Client: The target is the ATP-dependent Clp protease adaptor ClpS from Planctomycetota: MTQPTATTNPLSIPRSSATTRPVSTPSTSVTKLPPWKVVLHNDAVNEMEHVVESLCRFARLSVPAATRCTMEAHKKGLSMVLATHREHAELVAEQLTSLSLCVTIEAC

The starting nanobody is: EVQLVESGGGQVETGGSLRLSCQASGSTFSILSMAWFRQRPGKEREFVATINIERGRTTYGSSVKGRFTISRDNAKSTVYLQMNSLKPEDTAVYYCYAKARGGQSWGQGTQVTVSS

Modelled complex:
């Protein structure tokens, strides 16, 4: 009975499931928003150092994580850089695009 | 919002050339970059080429660098993909993509078929 769930957009932990209350209170049903992923695509022009630095600076990855993403994109054609809510994914994608990296966003 | 319409796909023999076009409409002033992606049979969608609108810088996927050229017209509403020295491996649906402030847009795709 104490399981309210939420179905909306933030990535934060949902609190509980369905409510059976007859009283209408402002709903605190916590819904995990579908995360949006920022996907880095391999390119043959940008140097690895530029890609790694850009990911660290704007996607806030550690150097080892940014290096792993860069190498994965090279080996497999693409790599997921970050999963976050839509507004943040859009911002990171705009920033990386301005640095001439090829990134897209997708709903998870 | 930005809408994208691709054209120029078709069939061509190995070694041939094709030129794809992508016309953007709507809030085109917000576009940061335009790009081409492709999806080969049984493969995930992969990056082909992009052009930064403000600075004009281009980047390419490793499998097409040296053979394909992305460019744009003077009005900056249309980008092109000149595809030379085509190979059967270039057979795919080609999609135009635009990243804009506050959003992104995909075209419907145009089929390119390179016959042996």
């Amino acid at each position: 009975m104490t399981q309210p769930t939420a179905t909306t957009n933030p990535l934060s932990i949902p609190r509980s499931s369905a409510t059976t209350r007859p009283v209408s209170t402002p709903s605190t049903s916590v819904t995990k928003l579908p995360p949006w992923k920022v996907v880095l695509h391999n390119d043959a022009v940008n140097e690895m150092e530029h890609v790694v630095e850009s990911l660290c600076r704007f996607a806030r990855l550690s150097v080892p994580a940014a290096t792993r993403c860069t190498m994965e994109a090279h080996k497999k054609g693409l790599s997921m850089v970050l999963a976050t809510h839509r507004e943040h994914a859009e911002l990171v994608a705009e920033q990386l695009t301005s640095l001439s990296l090829c990134v897209t966003i997708e709903a998870c | 919002e930005v809408q994208l319409v691709e054209s120029g796909g078709g069939q061509v023999e190995t070694g041939g050339s094709l030129r794809l076009s992508c016309q953007a409409s709507g809030s085109t002033f917000s576009i940061l970059s335009m790009a081409w992606f492709r999806q080969r049979p049984g493969k995930e969608r992969e990056f082909v080429a992009t052009i930064n609108i403000e600075r004009g810088r281009t980047t390419y996927g490793s499998s097409v660098k040296g053979r394909f050229t992305i460019s744009r017209d003077n009005a900056k509403s249309t980008v092109y993909l000149q595809m030379n020295s085509l190979k059967p491996e270039d057979t795919a649906v080609y999609y135009c993509y635009a990243k804009a402030r506050g959003g992104q847009s995909w075209g419907q795709g145009t089929q390119v078929t390179v016959s042996s």

Consultant: All structures and binding effects here come from computation rather than measurement.

Client: The first trial is S33M, numbering sequentially along each chain. The binder's Ser33, in CDR1, grazes the target's Thr97. Where does the variant stand against its parent, the best design so far?

Consultant: Behind it in predicted binding. Met33 packs against Thr97, and binder Asn52 gains a hydrogen bond to that residue's backbone. These gains don't explain the setback, though space may be tight.

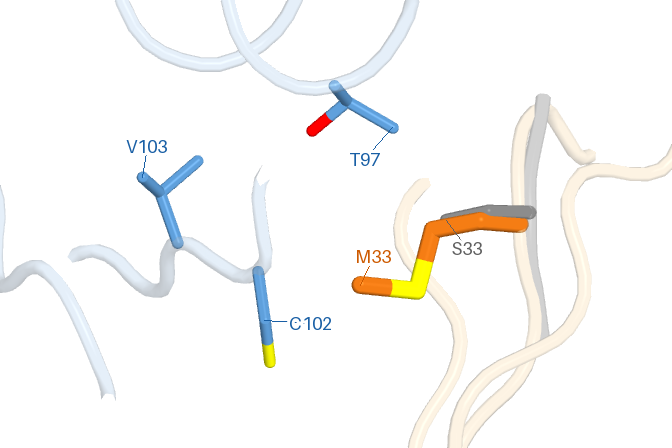
S33M beside target Thr97, Cys102 and Val103, with the old side chain gray, the new one orange and target residues blue. These views use one predicted model apiece and draw its polar contacts as dashes; the text goes by what most predictions agree on, which may be fewer bonds.

Client: Leu32 in CDR1 rests against target Glu94. Would you expect L32P to destabilise the complex?

Consultant: Yes, severely. No reliable pose emerges. Proline may both sacrifice the packing and distort the loop.

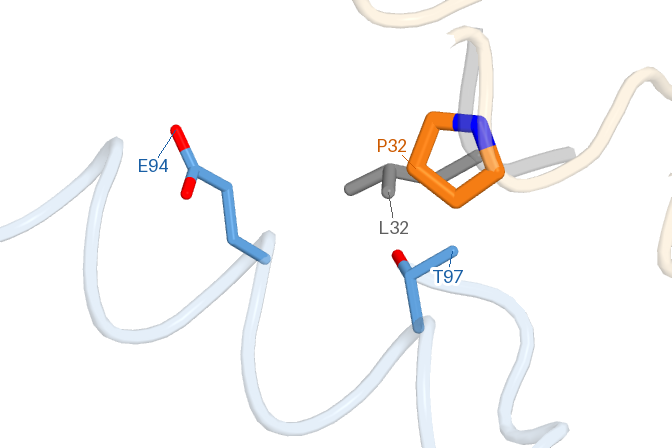
L32P laid onto the parent's pose, near target Glu94 and Thr97.

Client: Lys99 in CDR3 forms a salt bridge with target Glu90 and lies against helix residues Ala93, Glu94 and Thr97. Does K99F favour or disfavour complex formation?

Consultant: Neither appreciably, as modelled, so the parent stays. Phe99 keeps the packing without the bridge. Binder Arg101 gains a salt bridge to Glu94, while binder Gly102 loses its backbone hydrogen bond there. These changes may balance out.

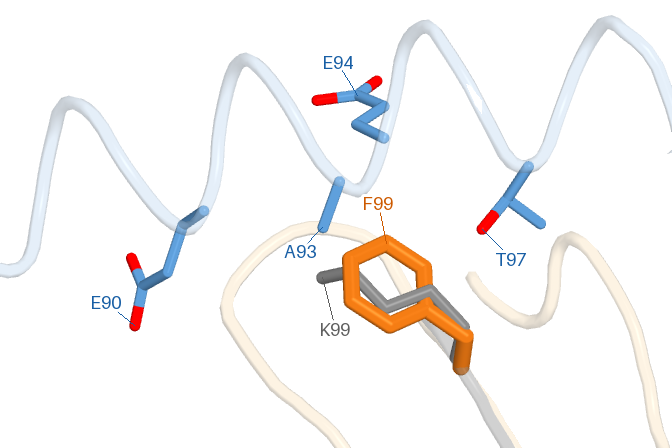
K99F with target Glu90, Ala93, Glu94 and Thr97.

Client: Arg101 in CDR3 only brushes target Glu94 in the parent. Hypothetically, would R101T make binding worse or better?

Consultant: Worse, by prediction. Thr101 also brushes Glu94, so contacts don't explain it. Losing positive charge near a glutamate might.

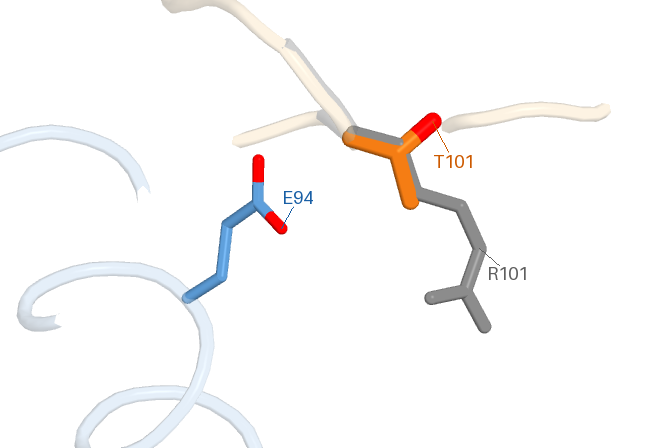
R101T beside target Glu94.

Client: Thr59 in CDR2 sits against the target's loop residues Asp43 and Val45. How do you rate T59R?

Consultant: Very harmful, most likely. The binder has no convincing placement, perhaps because arginine is too long for this spot.

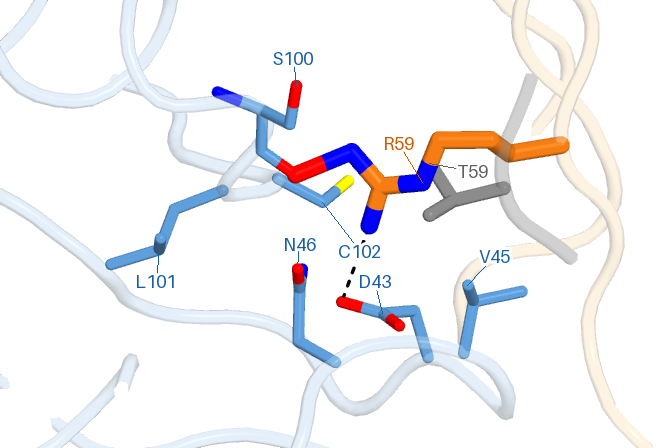
T59R with target Asp43, Val45, Asn46 and Ser100.

Client: Back to binder Lys99, which bridges to Glu90 and lies along the target helix. Where does K99L stand?

Consultant: About level with the parent in predicted binding, and it isn't kept. Leu99 contacts target Ala93 and Thr97, suggesting that nonpolar packing can make up for the salt bridge.

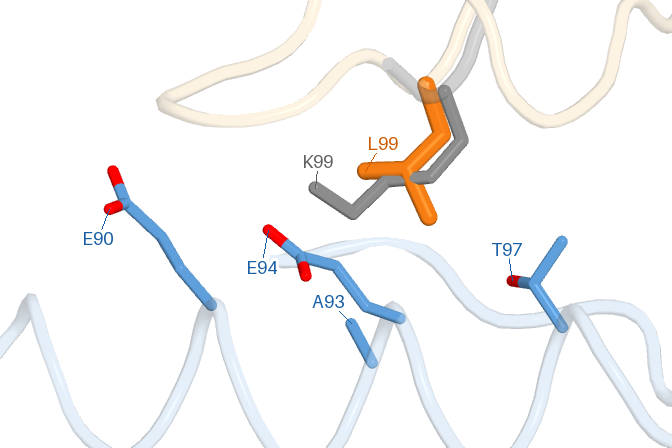
K99L with target Glu90, Ala93, Glu94 and Thr97.

Client: Would you expect K99N, replacing that same helix-facing lysine, to destabilise the complex?

Consultant: Yes, greatly, and the pose becomes uncertain. Short, polar asparagine probably lacks the hydrocarbon surface that lysine, phenylalanine and leucine all offer the helix.

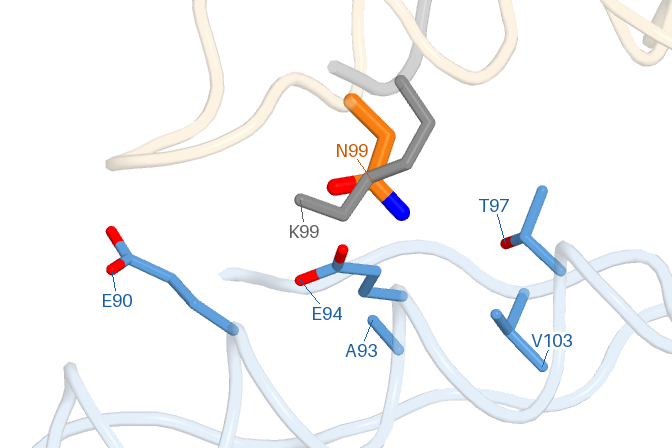
K99N with target Glu90, Ala93, Glu94, Thr97 and Val103.

Client: The backbone of Gly103 in CDR3 hydrogen-bonds to target Glu90. Is complex formation favoured or disfavoured by G103Y?

Consultant: It is predicted to be roughly unaffected, so glycine stays. Tyr103 preserves the backbone bond, and its ring appears to add nothing.

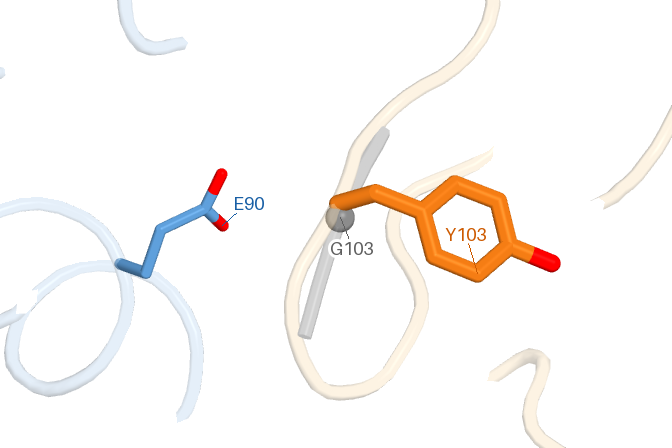
G103Y beside target Glu90.

Client: Tyr97 in CDR3 meets a target strand, hydrogen-bonding to the Val103 backbone and leaning on Thr104. Would Y97I make binding worse or better?

Consultant: Far worse, as computed, with no dependable pose. Shorter, branched isoleucine may be unable to fill the ring's place.

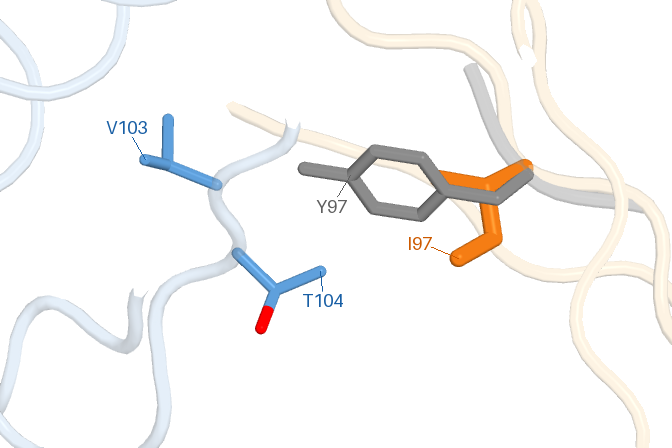
Y97I laid onto the parent's pose, near target Val103 and Thr104.

Client: Rate Y97F, at the same tyrosine touching target Val103 and Thr104.

Consultant: Beneficial, most likely, and this becomes the parent. Phe97 loses the hydrogen bond but still leans on Thr104. Together with the isoleucine result, this suggests that the ring is what matters. The hydroxyl's bond may not repay the cost of shedding water.

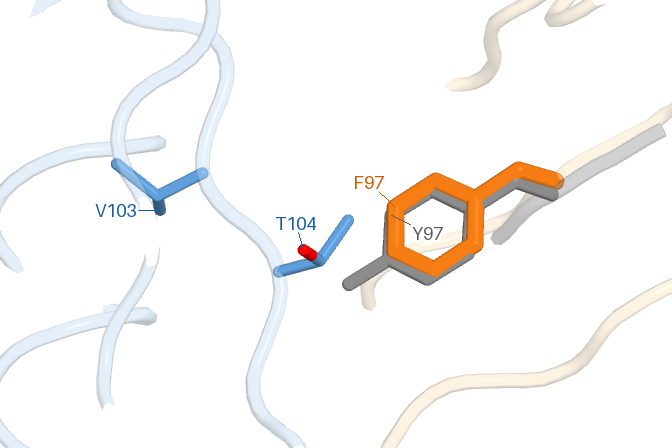
Y97F with target Val103 and Thr104.

Client: Gln104 in CDR3 hydrogen-bonds to the backbone of target Ile105. Where does Q104R stand against the new parent?

Consultant: Far behind in predicted binding, without a trustworthy pose. Glutamine's amide plausibly meets the strand at a distance that the longer, charged arginine cannot match.

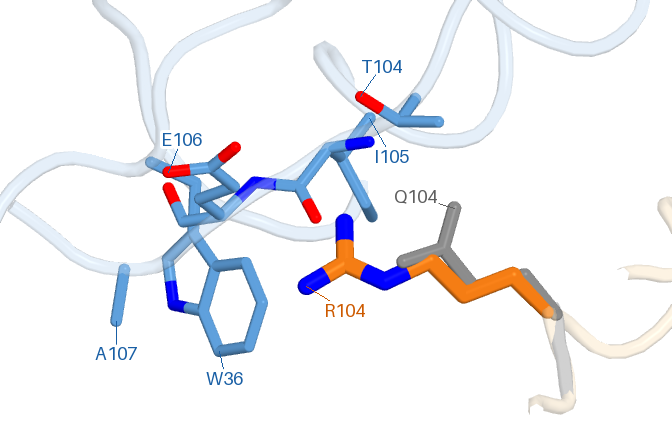
Q104R laid onto the parent's pose, near target Trp36, Thr104, Ile105 and Glu106.

Client: Asn52 in CDR2 skims target Thr97, Ser98 and Ser100. Would you expect N52T to destabilise the complex?

Consultant: No, stability likely stays about the same, and the swap isn't kept. Thr52 packs against Ser100, and binder Thr59 gains a hydrogen bond to that serine's backbone. Binder Arg57 loses its bond to target Asn46, possibly cancelling the gain.

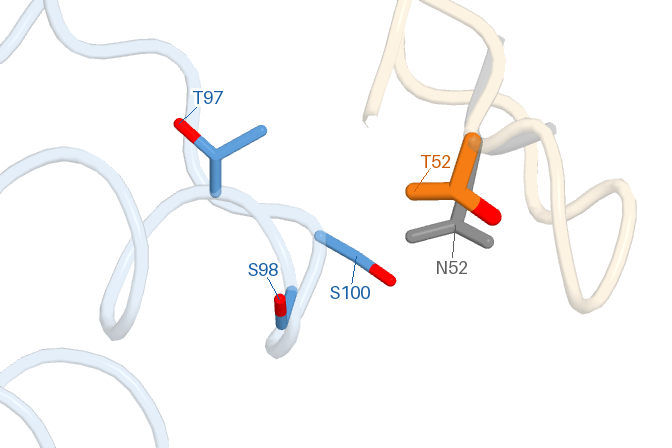
N52T with target Thr97, Ser98 and Ser100.

Client: Binder Thr59 rests on target Asp43 and Val45. Does T59Q favour or disfavour complex formation?

Consultant: The prediction strongly disfavours it. Gln59 keeps those contacts and adds packing and a backbone hydrogen bond at target Ser100, but binder Lys65 loses its bond to the backbone of target Ala44. As with arginine, extra length may disturb the fit against this loop.

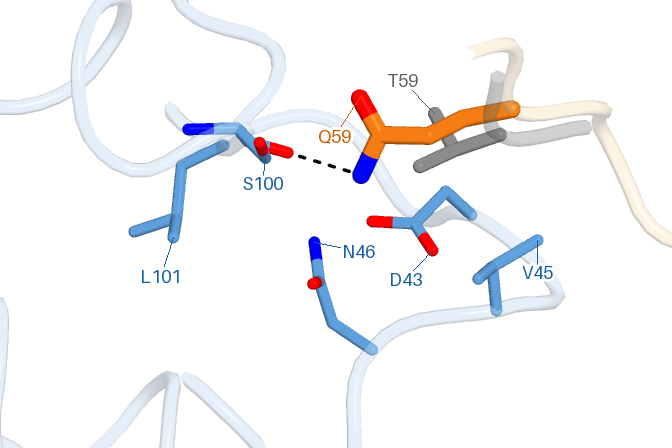
T59Q with target Asp43, Val45, Asn46 and Ser100.

Client: Would S33H, where the binder's serine lightly touches target Thr97, make binding worse or better?

Consultant: Much worse, as modelled, and no clear pose is found. Since methionine also hurts, this position probably needs a small residue.

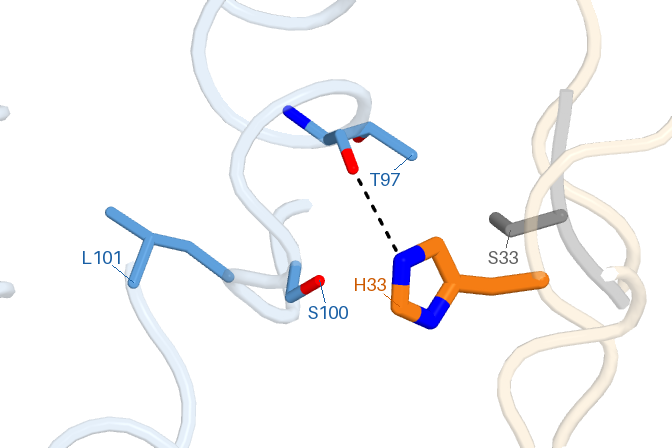
S33H with target Thr97, Ser100 and Leu101.

Client: Arg57 in CDR2 hydrogen-bonds to target Asn46 and lies against Ser100. How do you rate R57S?

Consultant: Very harmful, most likely. Ser57 makes no consistent target contact, and the bond from binder Lys65 to target Ala44 disappears too. Serine seems too short to reach these loops.

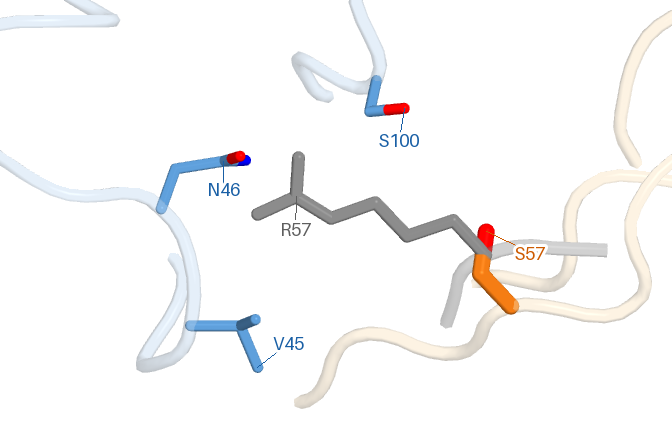
R57S with target Val45, Asn46 and Ser100.

Client: In this parent, binder Gly103 just grazes target Glu90. Where does G103K stand?

Consultant: Far behind in predicted binding, with its placement unresolved. The contacts offer no explanation: lysine's charge ought to suit Glu90, and tyrosine's tolerance in the earlier parent argues against size alone.

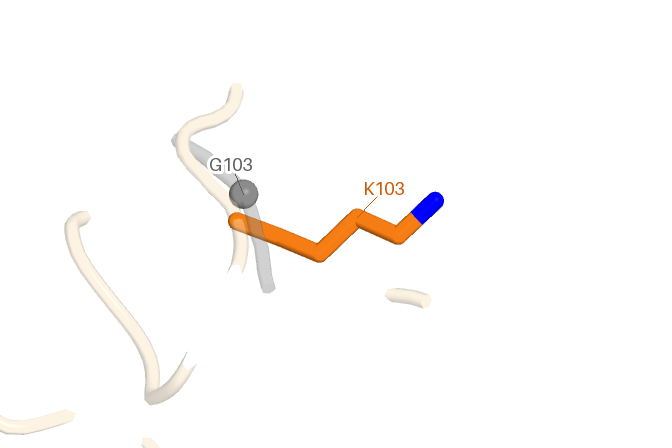
G103K, with no target residue near enough to be drawn.

Client: Thr58 in CDR2 has only glancing contact with target Val45. Would you expect T58A to destabilise the complex?

Consultant: No, the complex is likely stabilised, and this becomes the parent. Ala58 touches Val45 just as lightly, so direct contacts don't account for the gain. A smaller residue might help its neighbours Arg57 and Thr59 settle.

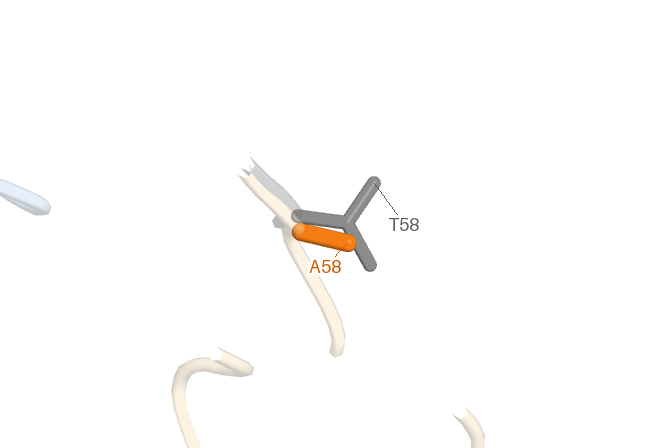
T58A, with no target residue near enough to be drawn.

Client: Binder Arg101 now packs against target Glu94. Is complex formation favoured or disfavoured by R101L?

Consultant: Strongly disfavoured, by prediction. The binder shifts, and Leu101 hardly reaches Glu94. Like threonine, leucine removes a long, positive side chain that probably suits this acidic part of the helix.

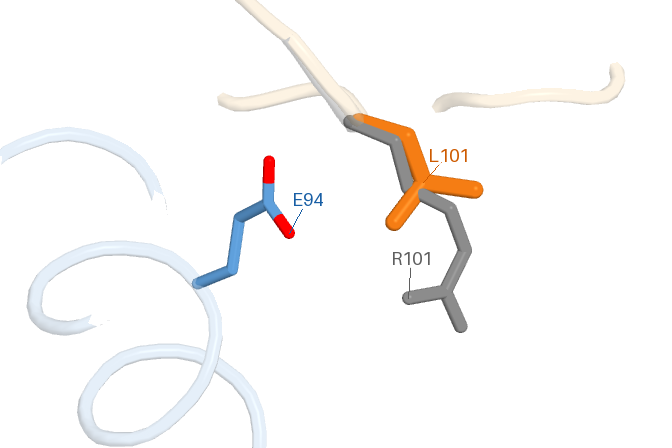
R101L beside target Glu94, with the parent laid onto the new pose.

Client: Which design is best overall?

Consultant: The one carrying Y97F and T58A. It has a confidently modelled interface and is predicted to bind far better than the start: EVQLVESGGGQVETGGSLRLSCQASGSTFSILSMAWFRQRPGKEREFVATINIERGRATYGSSVKGRFTISRDNAKSTVYLQMNSLKPEDTAVYYCFAKARGGQSWGQGTQVTVSS

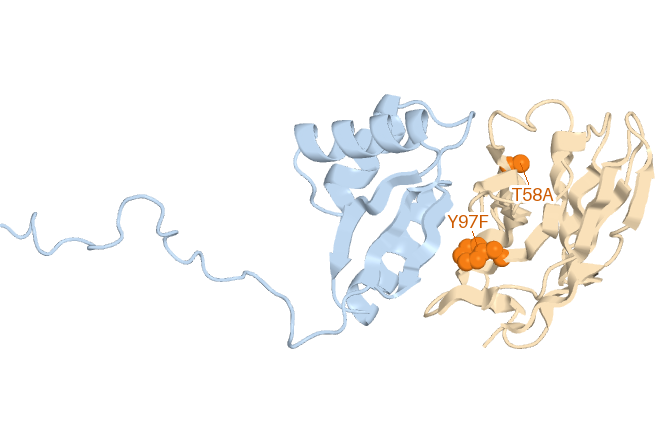
The whole final complex, with the target pale blue, the binder pale orange and the Y97F and T58A side chains as orange spheres.

Client: What does this target want from a binder?

Consultant: Along the target's strands, the predictions favour phenylalanine at binder position 97 against Thr104, and glutamine at binder position 104 reaching the Ile105 backbone. The framework's Phe37, Phe47 and Trp106 also cover these strands, though no trial tests them.

At the target's helix, they favour keeping binder Leu32, a small residue at 33 and arginine at 101 near target Glu94. Binder position 99 appears to need hydrocarbon surface more than charge, with lysine, leucine and phenylalanine serving about equally.

At the target's loops, they favour a long, polar Arg57, a small Ala58 and a compact Thr59 on the binder. Its Tyr60 and Lys65, also untested, hydrogen-bond to the backbone of target Ala44.

The predictions argue against proline at binder position 32, enlarging 33 or 59, shortening 57, losing the ring at 97, asparagine at 99, neutralising 101, and adding positive charge at 103 or 104. Hydrogen bonds alone are a poor guide here: Y97F gives one up and improves the predicted binding, while S33M gains one and worsens it.